The surface this nanobody covers is a patch of β-strands and neighbouring loops on a cupin domain-containing protein from Actinomycetes. It offers a mix of hydrophobic side chains, arginines and exposed backbone. Every structure and binding outcome here comes from computation, and none from measurement.

Target sequence, possibly one domain of the protein: MRTLALRGGARVAVVPAEWCDAFGVVIRGRVQLELRDSEPGPILGRGAGFWLRGTGVRALRNPGRRTAKVRVVTPGPARSPASRGTL

Starting nanobody: EVQLLESGGGEVQPGGSLRLSCAASGFTDPIVYMSWYRQAPGKQREWVSTINSQGVTYYAESVKGRFTISRDNAKNTLYLQMSSLRAEDTAVYYCATLTMSYRGGEPHFTFYWGQGTLVTVKP

The predicted pose of the binder on its target:
């Protein structure tokens, strides 16, 4: 599990092979997903999750002035229904 | 107590449709997203679809155009409308939810799984 910090206006390239089955959660600030050919995607706020597989996302961009943070999370394998897993 | 209760599974012919439901209860932390996963016999569990807290949806390539995820926030219920079902869609389908809370200024994540509901697409 890792955290990405994006200063105001920063852009972080997304390498799909590094993210595989992981997803991102905005834990501070806002990020805008940047699609293929720098097309703008949705702007996500704190508490919003996003998926990279099959979405065409190429980068994360901080459109604001304050540092934004994204937590990268990989779901655990399912063992027992209705059970809780800590990440 | 957190609970995720799936329903709506069953047998269907190829090309048929099913609607899965997942009733969520007992959550005290903010929900980050809700998802469907599936596991076919002898295979690893795979991600199917996600809807996040802002209503943005995501789909695995294998189900795009055939499956639709949605959420009823008033009922705290997740749905998966499955159409144009194929034999390879046969699996146990699991509801999953990620929550986030802050402890000591740090975010902590908890991932919850339901018990699953079986979908069988007859050859």
């Amino acid at each position: 599990m890792r955290t990405l910090a994006l200063r105001g206006g920063a852009r972080v390239a997304v390498v799909p092979a590094e993210w595989c089955d992981a997803f991102g959660v905005v834990i501070r600030g806002r990020v805008q997903l940047e699609l293929r050919d720098s097309e703008p995607g949705p702007i996500l706020g704190r508490g919003a999750g996003f998926w990279l597989r099959g979405t065409g996302v190429r980068a994360l961009r901080n459109p604001g002035r304050r540092t934004a943070k994204v937590r990268v999370v990989t779901p655990g394998p399912a063992r027992s229904p209705a059970s809780r897993g800590t990440l | 107590e957190v609970q995720l209760l799936e329903s709506g599974g069953g047998e269907v012919q190829p090309g048929g449709s099913l609607r899965l439901s997942c009733a969520a209860s007992g959550f005290t932390d903010p929900i980050v997203y809700m998802s469907w996963y599936r596991q076919a016999p002898g295979k690893q569990r795979e991600w199917v679809s996600t809807i996040n807290s802002q209503g943005v949806t995501y789909y695995a390539e294998s189900v795009k155009g055939r499956f639709t995820i949605s959420r009823d926030n008033a009922k705290n219920t997740l749905y998966l409308q499955m159409s144009s079902l194929r034999a390879e869609d046969t699996a146990v389908y699991y509801c999953a939810t990620l929550t986030m809370s802050y402890r000591g200024g740090e975010p902590h994540f908890t991932f919850y799984w339901g018990q699953g509901t079986l979908v069988t697409v007859k050859p």

Numbering runs sequentially along each chain, with no antibody scheme. Changes are always to the binder and are made on the reference, meaning the best design so far.

The first design combines N52S and Q54R in CDR2. Asn52 hydrogen-bonds to the target backbone at Gly49, while Gln54 does so at Ile43 and Gly45 and rests against Leu44 and Ala48. In the model, the pair renders the binder less sticky toward the target. No reliable pose emerges, so the new contacts are unknown and neither change can be singled out.

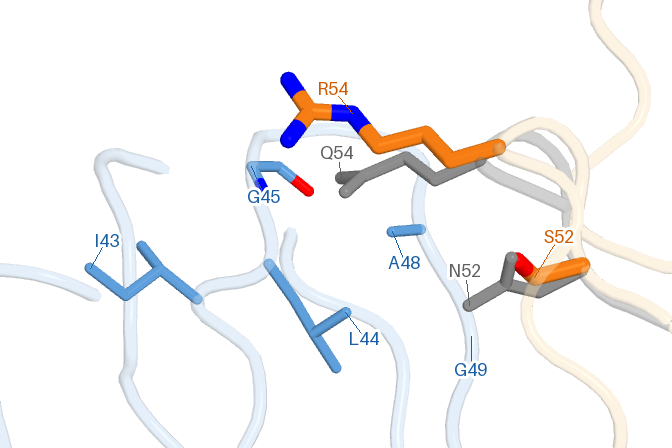
Q54R and N52S are laid onto the earlier pose, with old side chains gray, new ones orange, and target Ile43, Gly45 and Gly49 blue. Only one of the repeated predictions is pictured each time, with dashes for its possible hydrogen bonds; the description keeps to bonds found in a majority of the models.

Next come Y33F in CDR1 and Y102D in CDR3. Tyr33 lies against target Phe23, and Tyr102 touches target Arg46 and hydrogen-bonds to the backbone of Ile27. What the pair does to predicted binding is strengthen it, and this design becomes the reference. Phe33 touches target Phe23 and Trp51, Asp102 forms a salt bridge with Arg46, and binder Glu106 gains one with target Arg71. Charge pairing may help, though the two changes are not separated.

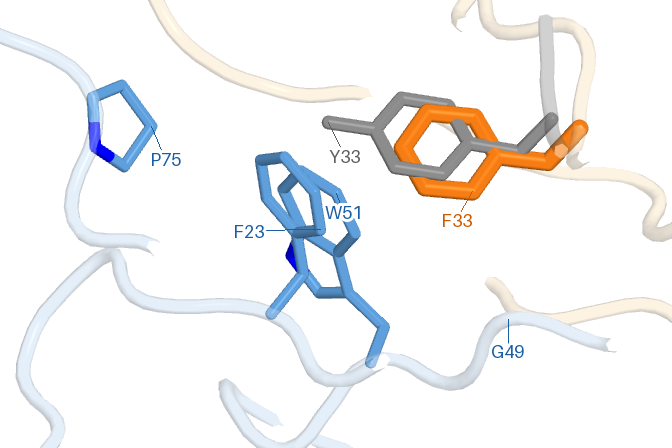
Y33F is shown with target Phe23, Gly49, Trp51 and Pro75.

F111Q replaces a CDR3 residue that touches target Leu87 and shares a backbone hydrogen bond with Gly85. With F111Q in place, predicted binding stays about level, and the reference stands. Gln111 only grazes target Arg79, suggesting that these contacts with the target's tail matter little or are offset by gains elsewhere.

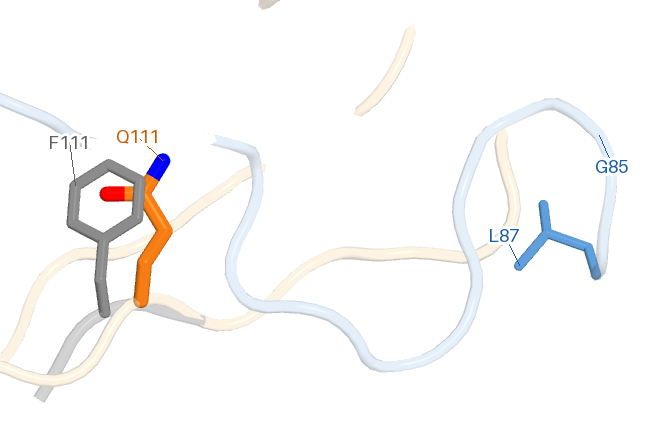
F111Q is shown with target Gly85 and Leu87.

N52S returns alongside F109Y in CDR3. Asn52 bonds to target Gly49, while Phe109 sits against target Val25, Arg71 and Leu87, pairing backbones with the last. The variant shows greatly reduced binding in the prediction and cannot be placed reliably. Serine may be too short to reach Gly49, or the tyrosine hydroxyl may fit poorly.

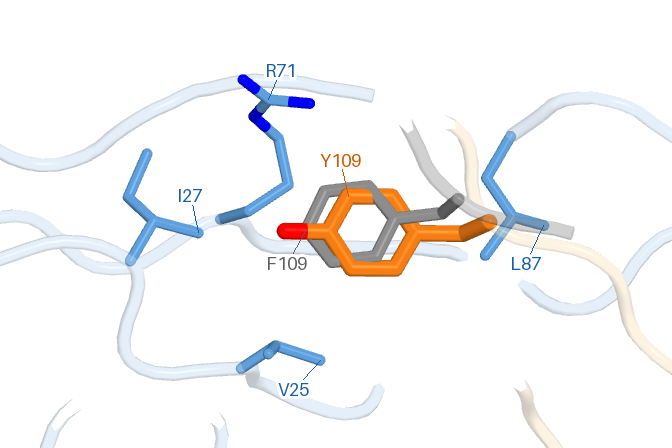
F109Y appears beside target Val25, Ile27, Arg71 and Leu87.

Another design joins F33M and Q54D. Phe33 touches target Phe23 and Trp51, and Gln54 holds the target backbone at Ile43 and Gly45. Taken together, the changes give a variant predicted to bind less tightly than the reference. The pose shifts, with Met33 against target Phe23 and Gly49 and Asp54 merely brushing Ala48. Aspartate is shorter and lacks glutamine's hydrogen-bond donor, which could explain the loss, although methionine may contribute.

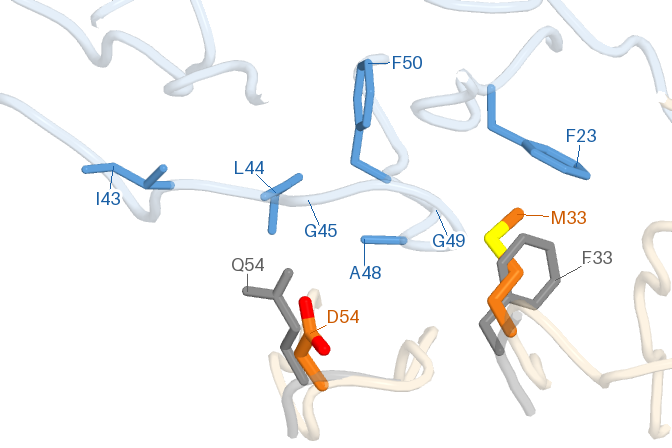
F33M and Q54D appear with target Phe23, Ile43, Gly45, Ala48 and Gly49.

P107W changes a CDR3 proline that rests on target Ile27. In the model, it makes the binder less sticky. Trp107 keeps Ile27 and adds target Arg46, but binder Tyr58 and Lys64 lose their hydrogen bonds to the target backbone. The bulky ring, or the loss of proline's stiffness, may unsettle the wider fit.

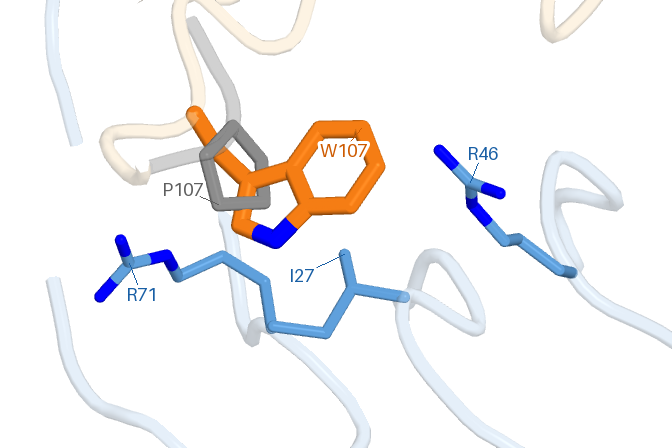
P107W is drawn with target Ile27, Arg46 and Arg71.

L98V shortens a CDR3 side chain that contacts target Phe23 and Leu87. Its effect on computed binding is to leave it much as it is, so Leu98 stays. Val98 scarcely reaches either residue, which suggests that this packing contributes little here.

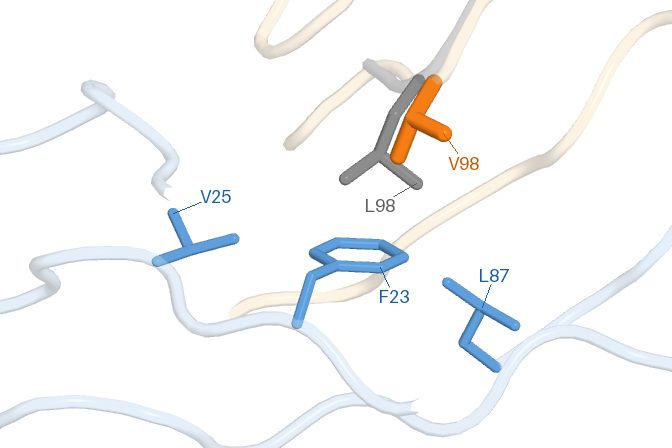
L98V is drawn with target Phe23, Val25 and Leu87.

F109V removes the ring that lies against target Val25, Arg71 and Leu87. With F109V in place, predicted binding falls. Valine makes only glancing contacts, and binder Gln54 loses its hold on target Ile43 through Gly45. The ring probably helps seat the binder in a way that valine cannot.

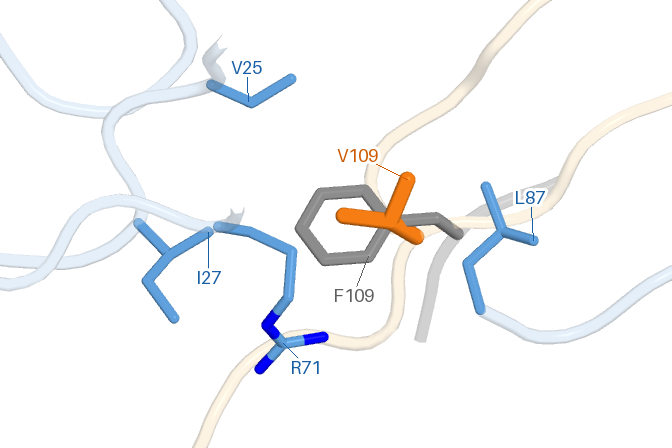
F109V is shown among target Val25, Ile27, Arg71 and Leu87.

S53V and Y58V both alter CDR2. Ser53 hydrogen-bonds to the target backbone at Gly47, and Tyr58 does so at Gly49 while touching Phe50, Trp51 and Thr55. The variant shows reduced binding in the model. Val53 meets target Ala48 and Val58 retains Trp51 and Thr55, but both hydrogen bonds and the Phe50 contact disappear. Either change could be responsible.

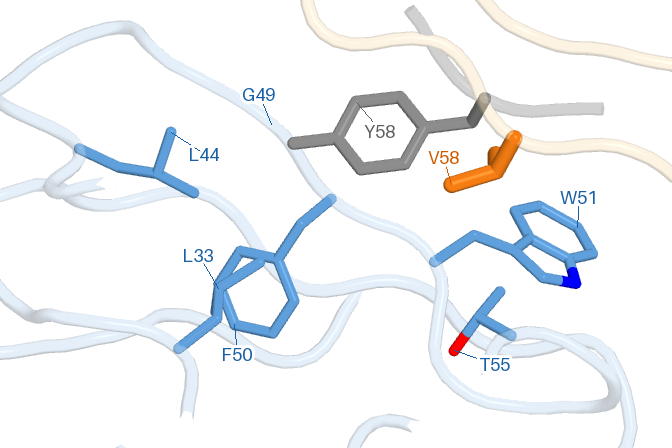
Y58V is shown with target Gly49, Phe50, Trp51 and Thr55.

E106Q is next paired with F109V. Glu106, in CDR3, forms a salt bridge with target Arg71, which Phe109 also touches. Taken as a whole, this variant is expected to bind far less tightly than the reference. The binder shifts, Gln106 finds no lasting partner, Val109 meets target Met1 and Arg71, and CDR2 contacts are lost. The drop exceeds that for F109V alone, so the salt bridge may matter once the ring is gone.

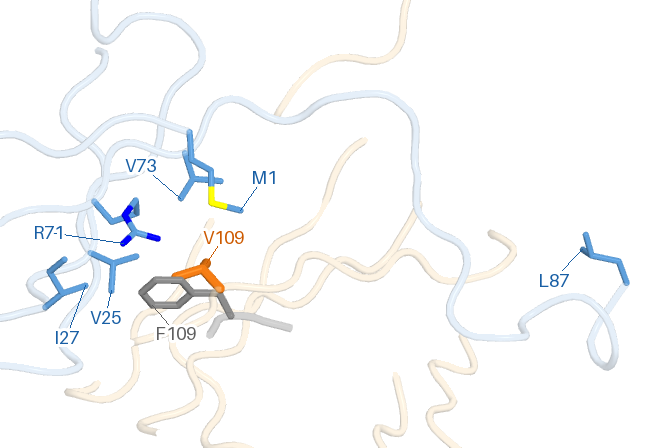
F109V appears with target Met1, Val25, Arg71 and Val73.

Q54L replaces the amide that bonds to the backbone of target Ile43 and Gly45. The change renders the modelled binder less sticky. Leu54 only skims target Ala48, and binder Asn52 and Tyr58 each lose a contact with Gly49. Leucine's side chain cannot form hydrogen bonds, which is the likely cost.

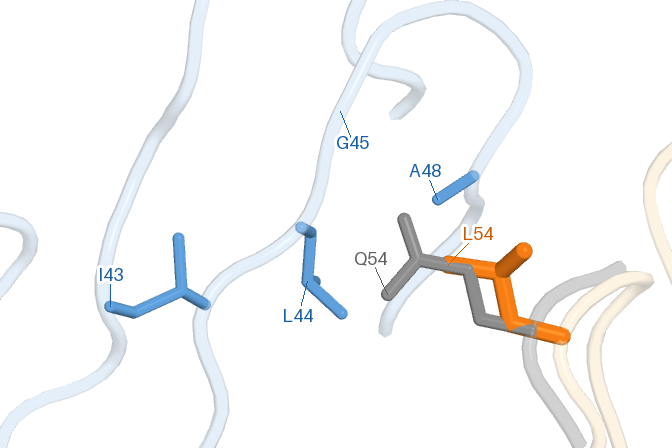
Q54L appears with target Ile43, Leu44, Gly45 and Ala48.

V56A trims a CDR2 residue that leans on target Pro42. What it does to predicted binding is weaken it. Ala56 has no consistent contact, and binder Asn52 and Tyr58 again lose contacts with target Gly49. This small hydrophobic contact seems to steady the surrounding loop.

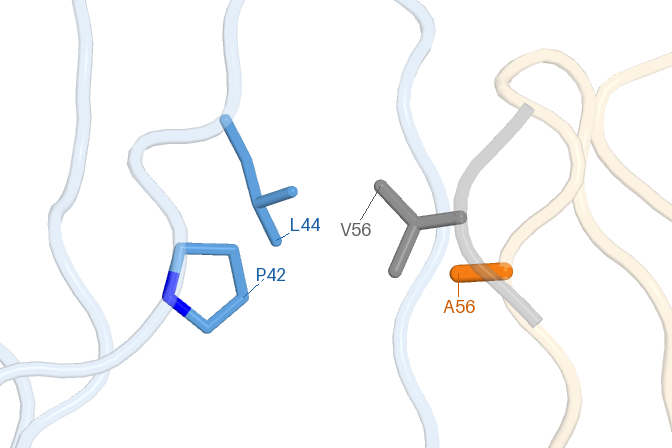
V56A is drawn beside target Pro42 and Leu44.

F33S takes away the CDR1 ring that touches target Phe23 and Trp51. With F33S in place, predicted binding rises, and this design becomes the reference. Ser33 hardly reaches Phe23, but binder Thr50 now does. Binder Trp47 gains target Thr55, and Tyr58 trades target Trp51 for Leu33. A small residue may let its neighbours settle more favorably, despite some lost contacts.

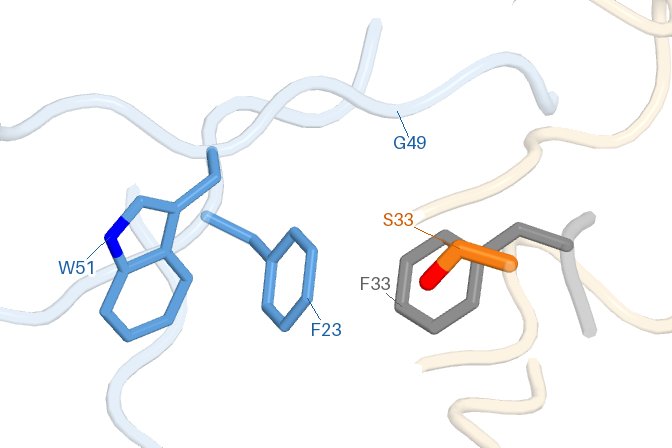
F33S is drawn beside target Phe23, Gly49 and Trp51.

Y58F removes the hydroxyl from a residue that touches target Leu33 and Phe50 and hydrogen-bonds to Gly49. The variant shows improved binding in the prediction and is the new reference. Phe58 keeps both hydrophobic contacts without the hydrogen bond. A plain ring may suit these nonpolar neighbours, though the contacts alone do not explain the gain.

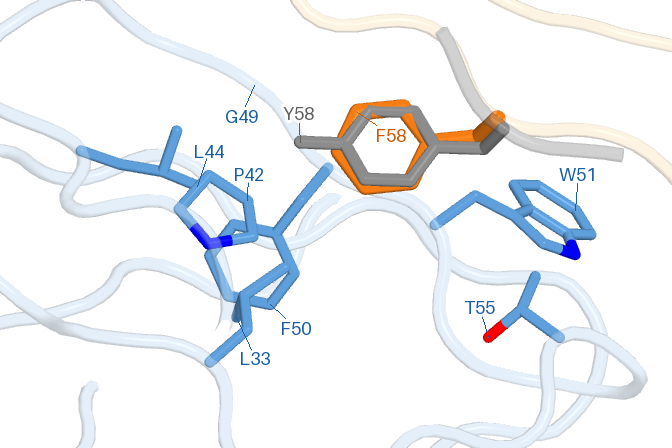
Y58F is shown with target Leu33, Gly49 and Phe50.

F111M changes a ring that, in the current reference, lies against target Phe23, Val73, Thr74 and Pro75. Taken alone, the F111M variant is predicted to bind less tightly than the reference. Met111 keeps only Phe23 and Pro75. The ring probably matters more here than it does against the target's tail in the earlier reference, which tolerates glutamine.

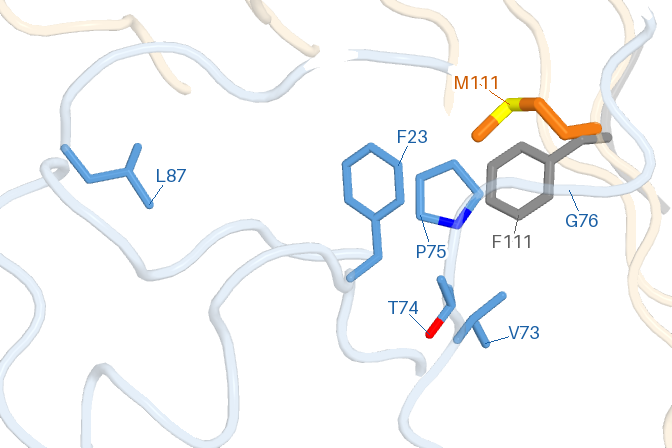
F111M is shown among target Phe23, Val73, Thr74 and Pro75.

E106Q, now by itself, neutralizes the partner of target Arg71. In the model, it leaves the binder about as sticky as before, and it is not kept. Gln106 just brushes Arg71, while binder Arg45 gains a hydrogen bond to the backbone of target Gly76. With Phe109 present, the salt bridge appears dispensable or easily offset.

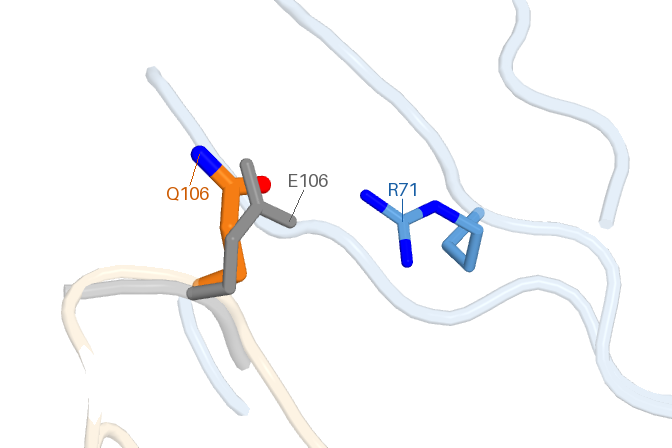
E106Q is shown beside target Arg71.

The best design is the one produced by Y58F. It carries Y33S, Y58F and Y102D relative to the start and is predicted to bind far better, with a confidently modelled interface.

Final nanobody: EVQLLESGGGEVQPGGSLRLSCAASGFTDPIVSMSWYRQAPGKQREWVSTINSQGVTFYAESVKGRFTISRDNAKNTLYLQMSSLRAEDTAVYYCATLTMSDRGGEPHFTFYWGQGTLVTVKP

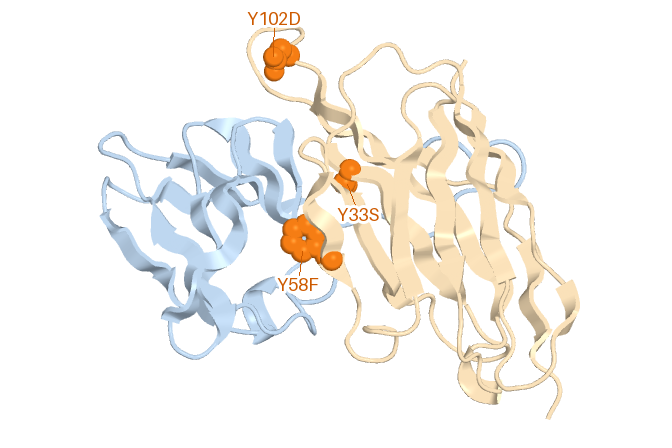
The whole final complex shows the target in pale blue and the binder in pale orange, with side chains that differ from the start as orange spheres.

Against this target, the predictions favor a CDR2 that hydrogen-bonds to the exposed backbone between Ile43 and Gly49, using the neutral polar side chains of binder Asn52, Ser53 and Gln54. The evidence is most direct for Gln54. Beside them, they favor hydrophobic support, with Val56 on target Pro42 and Phe58 on target Leu33 and Phe50.

In CDR3, they favor aromatic rings, with Phe109 over target Val25, Arg71 and Val73, and Phe111 against target Phe23 and Val73 through Pro75. Binder Asp102 and Glu106 pair with target Arg46 and Arg71, although Asp102 is never tested alone and Glu106 can be neutralized at little predicted cost. At binder position 33, a small serine is preferred to phenylalanine.

The predictions argue against replacing the amide at binder position 54, shrinking Val56 or Phe109, putting tryptophan in place of Pro107, or exchanging Phe111 for methionine once it sits against target Phe23.